# Antibody Fv designs against an FHA domain protein

The target is an FHA domain protein from Butyrivibrio crossotus.

Target sequence: MDSESLNKRGYIEGIRGVYAGYIIELEQGEQLIIGSSGSEANLVIRSDNVSSMHCVITCNGIVGSYIVTDFSKEGTYLSDGTRLSYGNPAIVPANTIVYIGDIENAFKVR

Starting Fv, numbered sequentially along each chain: VH: EVKLDETGGGLVQPGRPMKLSCVASGFTFSEFIMNWVRQSPEKGLEWVAQIKYESAGSETYYSDSVKGRFTISRDDSKSSVYLQMNNLRVEDMGIYYCTGFRARANYWGQGTSVTVSS VL: DVVMTQTPLSLPVSLGDQASISCRSSQSALEYNPFLPLRWYLQKPGQSPKVLIYKVSKRYSGVPDRFSGSGSGTDFTLKISRVEAEDLGVYFCSQDDPRSFTFGGGTKLEIK

Backbone model:
Amino acid sequence: MDSESLNKRGYIEGIRGVYAGYIIELEQGEQLIIGSSGSEANLVIRSDNVSSMHCVITCNGIVGSYIVTDFSKEGTYLSDGTRLSYGNPAIVPANTIVYIGDIENAFKVR
Amino acid sequence: EVKLDETGGGLVQPGRPMKLSCVASGFTFSEFIMNWVRQSPEKGLEWVAQIKYESAGSETYYSDSVKGRFTISRDDSKSSVYLQMNNLRVEDMGIYYCTGFRARANYWGQGTSVTVSS
Amino acid sequence: DVVMTQTPLSLPVSLGDQASISCRSSQSALEYNPFLPLRWYLQKPGQSPKVLIYKVSKRYSGVPDRFSGSGSGTDFTLKISRVEAEDLGVYFCSQDDPRSFTFGGGTKLEIK
């Protein structure tokens, strides 16, 4: 198995909120850190319903899945209704919508 | 094979309207954020308006210099984006480009010239 | 509102020189975000802008490796290691605001 077959990029599409319509490319080893504080996050959503460091999304390395870890007060939610457990990495399949604090900040992991 | 073709430019007197059109081919137009960007010698490249695609909410956004006078719209069945420009001013003069993006993909048309003169 | 400031406005060079173009974003507001596209464009006379670099440092397909982008925070740089005649024109940096575009004022790369 060569490294090319394991080096897949992640794509995270803004569905609702300030990033609606943007597609964020996420390489293996990169962390997308979503939050309300630019000193703690690298994708900033300025909202009272978003923690300063709200959640972290990475590529799982397996095609079609992501790792999402919640660090928020307000919650990180999946489109199946699941609220992620604080601090516990969750494997999230492609085409799941991830809500950041409320329904007004939504991203689809592709 | 990707192409964006702007039309509708020309000479117009101040205070009059003009409508620009941009027809796309060679890509899935309905998945792209579309923008109008204008260029003049005095101001360089200047963003004018944006329209999101349907699954991203279809919202429109305008620069302060054109808000209330210009309207961006799209027709995905015709792979087209439009700019209705009302109450044109001399400072609106320039070359108008339609441009679209999705992730790393970014396409530009060749531009259409708008001259605002009495 | 984000303002992108490019320097220099004009950069005279000899062919084969190294060239360096700077772009500064007022969006220190708040923090550099490497996941929002920061792009570099080249516009040749009579043509529309063509993208060279996206995501600060990633070359678009077909762009020669003599072009390199770098930067962090509010300060970004495009370097050309050996200028060729086809590289002449006006360079623009651009930053996507989630609801708009913002462009730098341009840098004209021209022969001395």

Nothing here is measured in a lab: every structure and every effect on binding is a computed prediction.

## Step 1: Heavy-chain 52

It is through heavy-chain K52R that the binder is modified, and its predicted affinity rises. In CDR-H2, Lys52 hydrogen-bonds to the backbone of target Ala20. Arginine keeps that bond, adds another to the target's Val18 backbone and lies against its Tyr22, probably because the broad guanidinium group can serve several partners. This becomes the template.

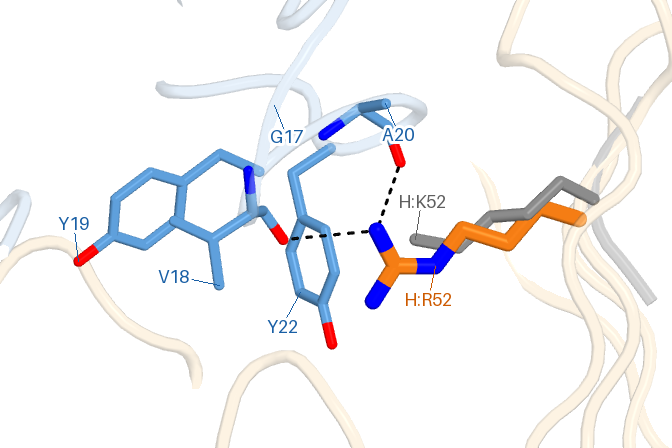
Heavy-chain K52R near target Val18, Ala20 and Tyr22, with the old side chain gray, the new one orange and the target blue. Here and below, any dashes link polar atoms that lie close in one sampled model; the description keeps to bonds found in a majority of the models.

## Step 2: Heavy-chain 104

Heavy-chain R104H is likely a wash. In CDR-H3, Arg104 forms a salt bridge with target Glu25 but sits near the like-charged target Arg9. Histidine hydrogen-bonds to Glu25 instead, and relief from repulsion may offset the lost bridge. The template stands.

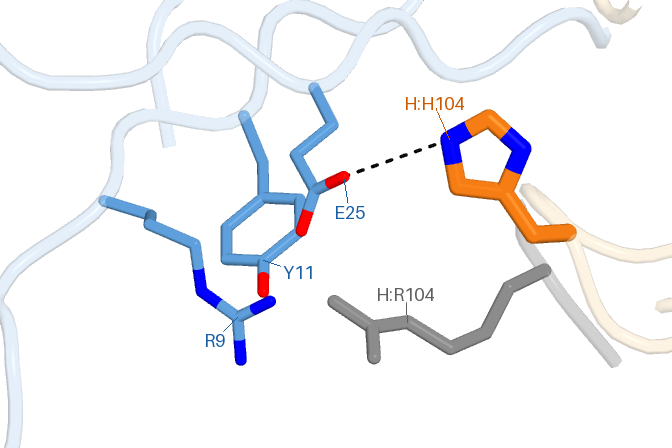
Heavy-chain R104H with target Arg9 and Glu25.

## Step 3: Both chains

Grafting heavy-chain R52W and light-chain A29K, D96G and P98E onto the template greatly loosens its predicted grip. No reliable pose emerges. Tryptophan cannot reproduce arginine's paired hydrogen bonds, and the CDR-L3 swaps at 96 and 98 alter contacts with target Val18, Tyr19 and Tyr22, but the causes cannot be separated.

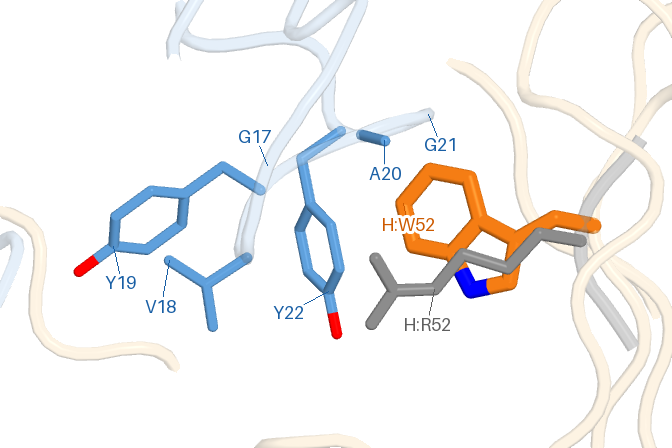
Heavy-chain R52W overlaid on the earlier pose, near target Val18, Ala20 and Tyr22.

## Step 4: Both chains

Following heavy-chain A56W and light-chain N33Q, predicted binding is sharply reduced, and the pose is uncertain. Heavy-chain Ala56 rests against target Ala20, where tryptophan may not fit. The longer glutamine could also disturb the CDR-L1 hydrogen bond to the backbone of target Asn42.

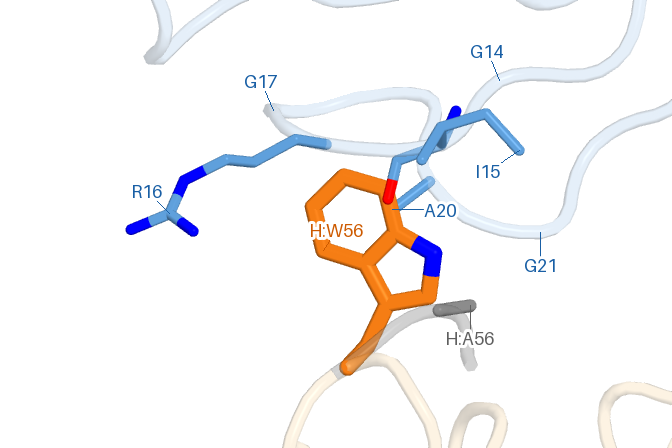
Heavy-chain A56W overlaid on the earlier pose, near target Ile15, Ala20 and Gly21.

## Step 5: Both chains

Heavy-chain A56W with light-chain K55N is a large predicted loss for binding, again without a dependable pose. Asparagine cannot keep the CDR-L2 lysine's salt bridge to target Glu30. Two setbacks now share the tryptophan, which suggests crowding without proving it.

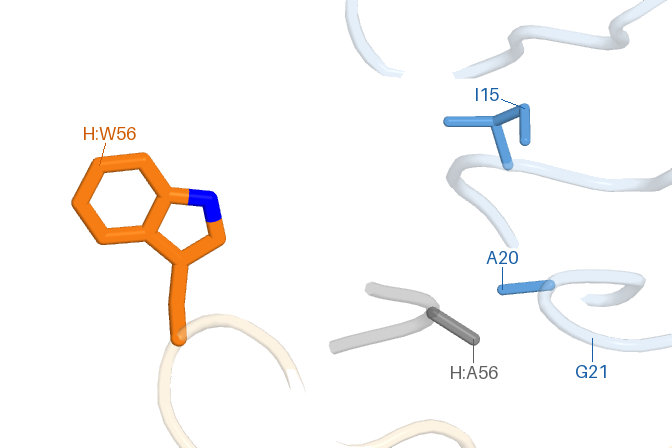
Heavy-chain A56W overlaid on the earlier pose, beside target Ala20 and Gly21.

## Step 6: Both chains

Taken together, heavy-chain R102K and R104L and light-chain F35S and Y54W appear to strongly disfavor predicted binding. The pose is unresolved. Serine removes a ring lying across target Ile24, Leu26 and Leu32, and leucine gives up the bridge to target Glu25, though any of the swaps may contribute.

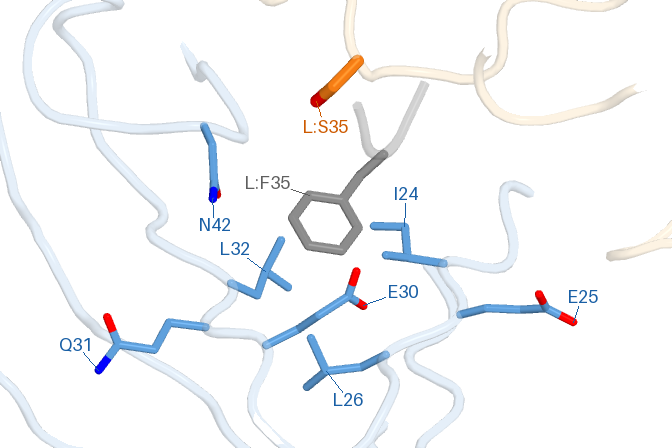
Light-chain F35S overlaid on the earlier pose, near target Ile24, Leu26 and Leu32.

## Step 7: Heavy-chain 52 and 103

With heavy-chain R52F and A103T, predicted affinity falls steeply, and no trustworthy pose remains. Phenylalanine cannot hydrogen-bond to the backbone of target Val18 and Ala20, while threonine adds a branch where alanine meets target Ile23. Both aromatic replacements at heavy-chain 52 fare badly, although neither is tested alone.

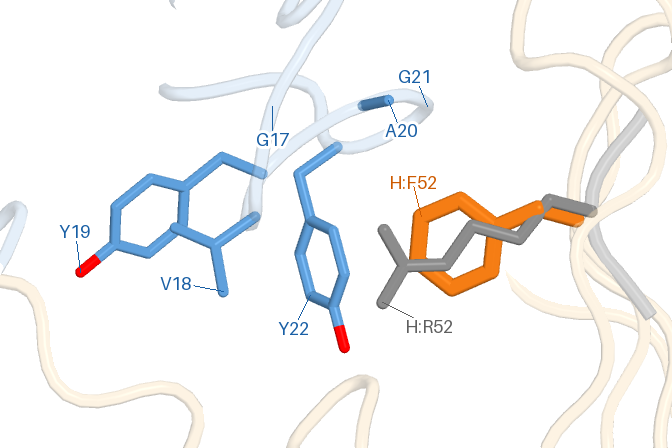
Heavy-chain R52F overlaid on the earlier pose, near target Val18, Ala20 and Tyr22.

## Step 8: Light-chain 55

Light-chain K55R is likely to make little difference. Arginine keeps the salt bridge to target Glu30 but drops the hydrogen bond to the target's Glu25 backbone, while CDR-L1 exchanges some contacts. Positive charge may matter more here than exact shape. The template keeps lysine.

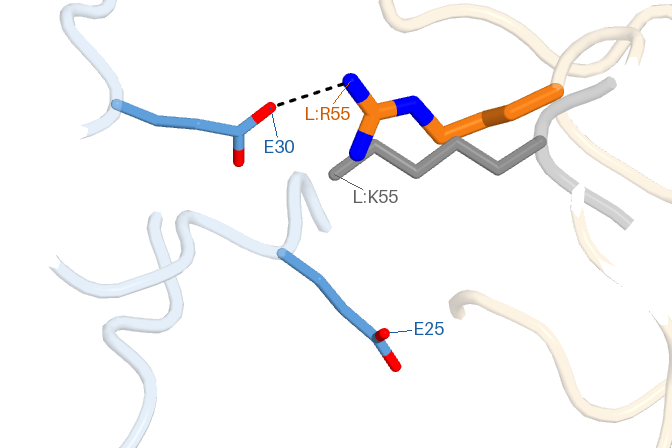
Light-chain K55R with target Glu25 and Glu30.

## Step 9: Light-chain 37 and 96

Grafting light-chain P37F and D96L onto the template greatly improves its predicted grip. In CDR-L1, Pro37 has no consistent contact, whereas phenylalanine nestles against target Tyr19, Tyr22 and Leu43. Leucine replaces a charged group against that same Tyr22. Together they plausibly complete a hydrophobic cluster.

Heavy-chain Gln50 also gains a hydrogen bond to target Tyr22. Light-chain Ala29 and Leu30 pair with the backbone of target Ser39 and Gly38, while light-chain Phe35 leaves target Ile24 and Leu26. Both swaps enter the template.

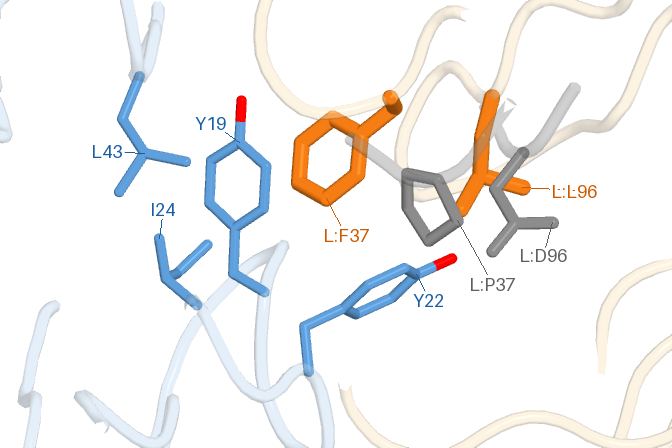
Light-chain P37F and D96L with target Tyr19, Tyr22 and Leu43.

## Step 10: Light-chain 31 and 98

Following light-chain E31V and P98F, predicted binding is greatly reduced. Valine loses a faint contact with target Val44 and Arg46, while phenylalanine retains proline's contacts with target Val18, Tyr19 and Tyr22. These small changes do not explain the drop; proline's rigidity may help shape CDR-L3.

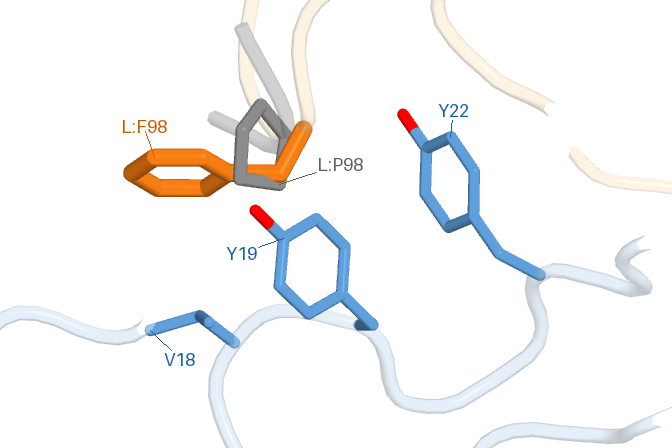
Light-chain P98F with target Val18, Tyr19 and Tyr22.

## Step 11: Both chains

Heavy-chain Y53N with light-chain A29I, L30E and L96I is a predicted gain for binding, despite losing the tyrosine's hydrogen bonds to target Glu13 and Gly21. Light-chain Ile29 now leans on target Gly38, and both it and light-chain Glu30 hydrogen-bond to that glycine, backbone to backbone. Light-chain Ile96 stays against target Tyr22.

Light-chain Glu31 also settles against target Arg46, and light-chain Lys58 gains a bridge to target Glu30. A better-seated CDR-L1 may be responsible, but no swap is isolated. All four join the template.

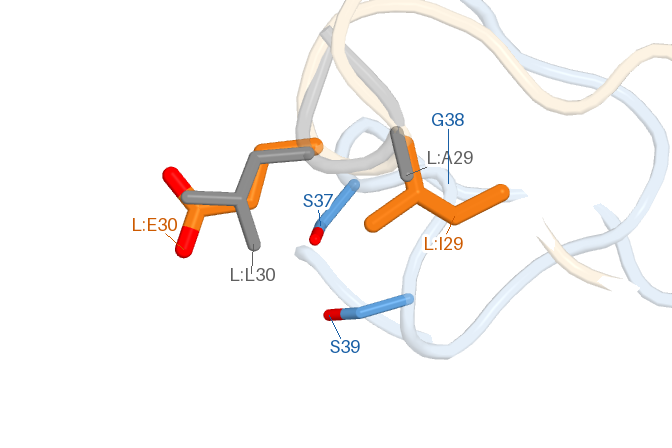
Light-chain L30E and A29I with target Ser37, Gly38 and Ser39.

## Step 12: Light-chain 29, 31, 55 and 98

Taken together, light-chain I29Q, E31W, K55H and P98L appear to weigh heavily against predicted binding. Glutamine loses hold of target Gly38, tryptophan only grazes target Arg46, histidine forfeits the bridge to target Glu30, and leucine lacks the backbone hydrogen bond to target Tyr22. These losses probably add up.

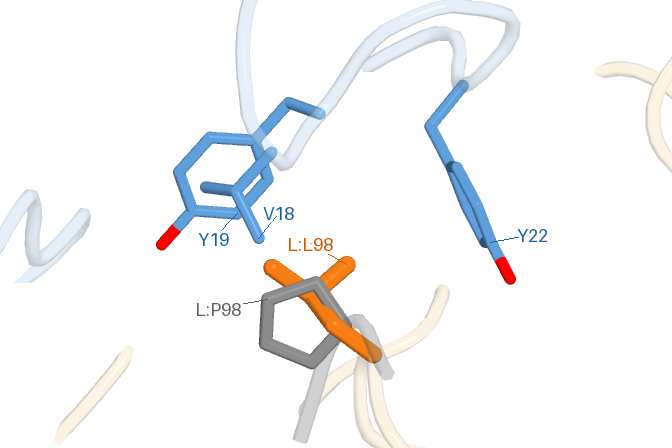
Light-chain P98L with target Val18, Tyr19 and Tyr22.

## Step 13: Both chains

With heavy-chain N53A and R104K and light-chain L36Y and K55Y, predicted affinity falls. Heavy-chain 53 has little contact to lose, and Lys104 preserves the bridge to target Glu25. Light-chain Tyr36 trades target Leu43 for Leu26, Leu32 and a backbone hydrogen bond to Gln31. Light-chain Tyr55 loses the bridge to target Glu30, a plausible cost.

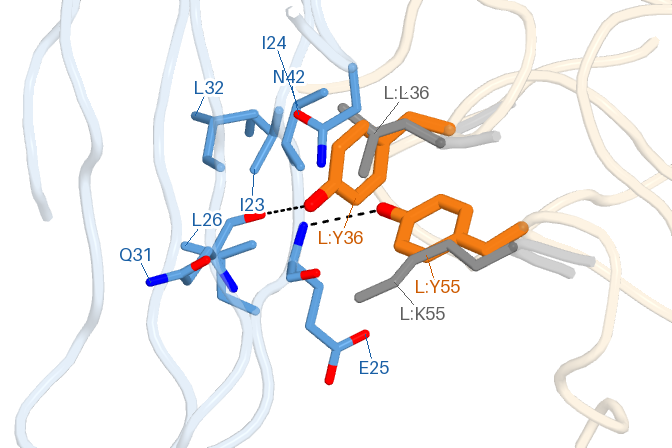
Light-chain L36Y and K55Y with target Ile24, Glu25, Leu26 and Leu32.

## Step 14: Light-chain 36, 54, 58 and 98

The light-chain combination L36Y, Y54F, K58L and P98L is likely a major setback. The pose shifts, and light-chain 36, 54 and 58 all disengage, taking away salt bridges to target Glu27 and Glu30. The backbone pairing with target Gly38 and the CDR-L3 hydrogen bond to target Tyr22 also disappear. Blame cannot be assigned to one swap.

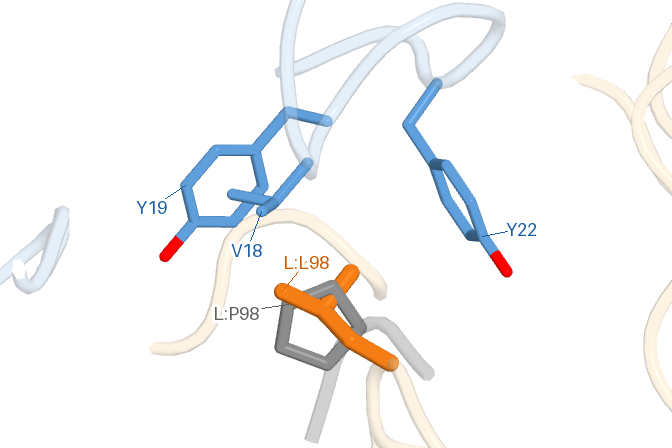
Light-chain P98L beside target Val18, Tyr19 and Tyr22.

## Step 15: Heavy-chain 101

Grafting heavy-chain F101H onto the template leaves its predicted grip about the same. Phenylalanine rests on target Tyr22, which histidine only brushes. Other binder residues surround that tyrosine, perhaps making this contact dispensable. The template stands.

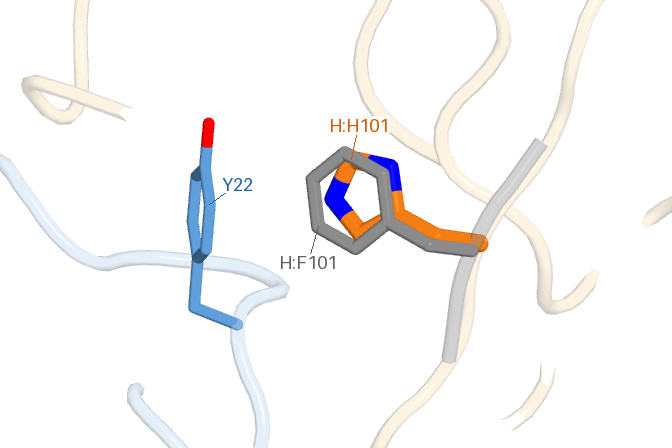
Heavy-chain F101H with target Tyr22.

## Step 16: Light-chain 31

Following light-chain E31D, predicted binding is essentially unaltered. The shorter aspartate keeps the charge but scarcely reaches target Arg46, suggesting that close contact there adds little. The template keeps glutamate.

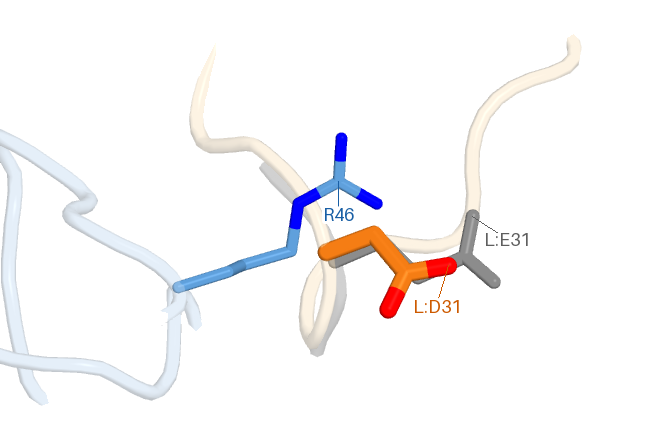
Light-chain E31D with target Arg46.

## Step 17: Both chains

Heavy-chain A103G with light-chain E30I, K55R and I96Y is a large predicted loss for binding. Glycine nearly loses target Ile23, isoleucine loses the backbone bond to target Gly38, and tyrosine fails to stay on target Tyr22. K55R is neutral on an earlier template, so the other swaps are likelier causes.

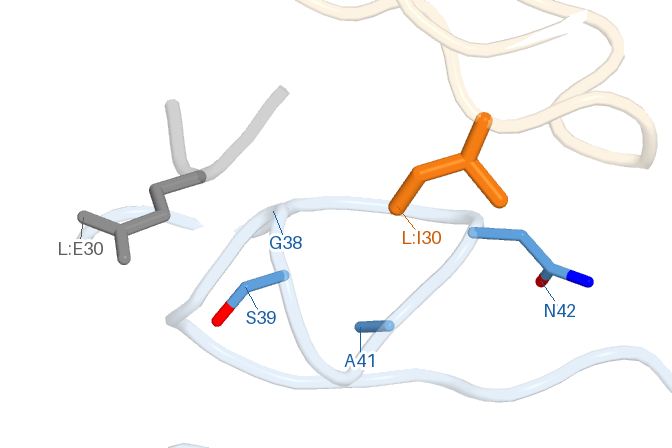
Light-chain E30I, with the old binder overlaid on the new pose, near target Gly38 and Ser39.

## Step 18: Light-chain 31 and 96

Taken together, light-chain E31D and I96L appear to be neutral for predicted binding. Aspartate behaves as before, and leucine still meets target Tyr22, although heavy-chain Gln50 loses its hydrogen bond there. Either aliphatic side chain seems to suit light-chain 96. The template stands.

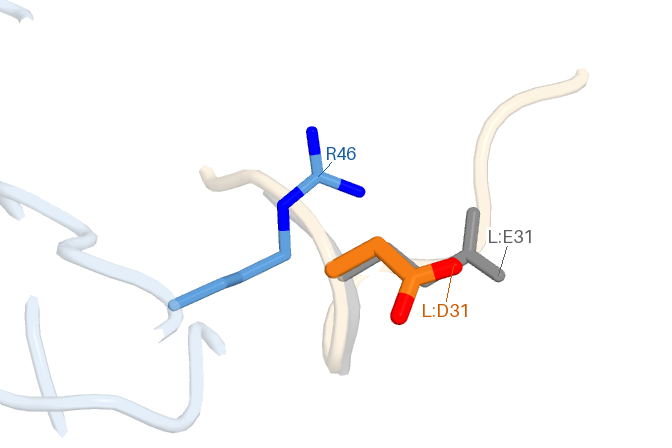
Light-chain E31D beside target Arg46.

## What the predictions favor

The best design is the template from step 11, with a confidently modelled interface and far better predicted binding than the start. It carries heavy-chain K52R and Y53N and light-chain A29I, L30E, P37F and D96I.

Final sequence: VH: EVKLDETGGGLVQPGRPMKLSCVASGFTFSEFIMNWVRQSPEKGLEWVAQIRNESAGSETYYSDSVKGRFTISRDDSKSSVYLQMNNLRVEDMGIYYCTGFRARANYWGQGTSVTVSS VL: DVVMTQTPLSLPVSLGDQASISCRSSQSIEEYNPFLFLRWYLQKPGQSPKVLIYKVSKRYSGVPDRFSGSGSGTDFTLKISRVEAEDLGVYFCSQIDPRSFTFGGGTKLEIK

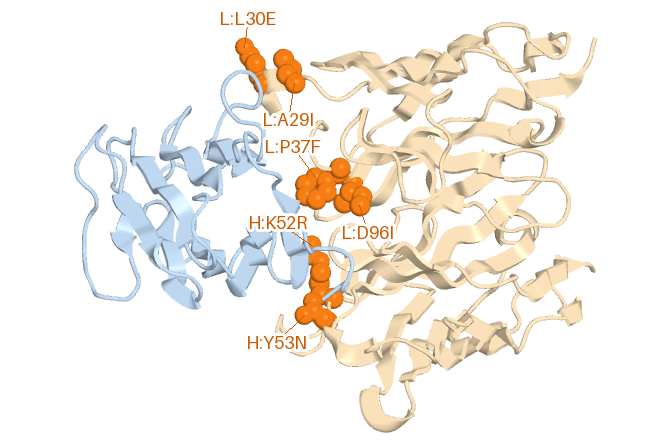
The final complex, with the target pale blue, the binder pale orange and side chains differing from the start as orange spheres.

The predictions favor enclosing target Tyr22 and its neighbors Tyr19 and Leu43, using phenylalanine at light-chain 37, isoleucine or leucine at 96 and proline at 98. Arginine at heavy-chain 52 suits the backbone of target Val18 and Ala20, while light-chain 29 and 30 pair with the backbone of target Gly38. The target's Glu27 and Glu30 appear to want positive charges at light-chain 55 and 58. Heavy-chain 101 and 104 tolerate histidine, and light-chain 31 accepts either acid.

The predictions discourage aromatics at heavy-chain 52, bulk at heavy-chain 56, replacing light-chain Pro98 and removing the CDR-L2 charges. Each warning comes from combined swaps, so the individual costs remain uncertain.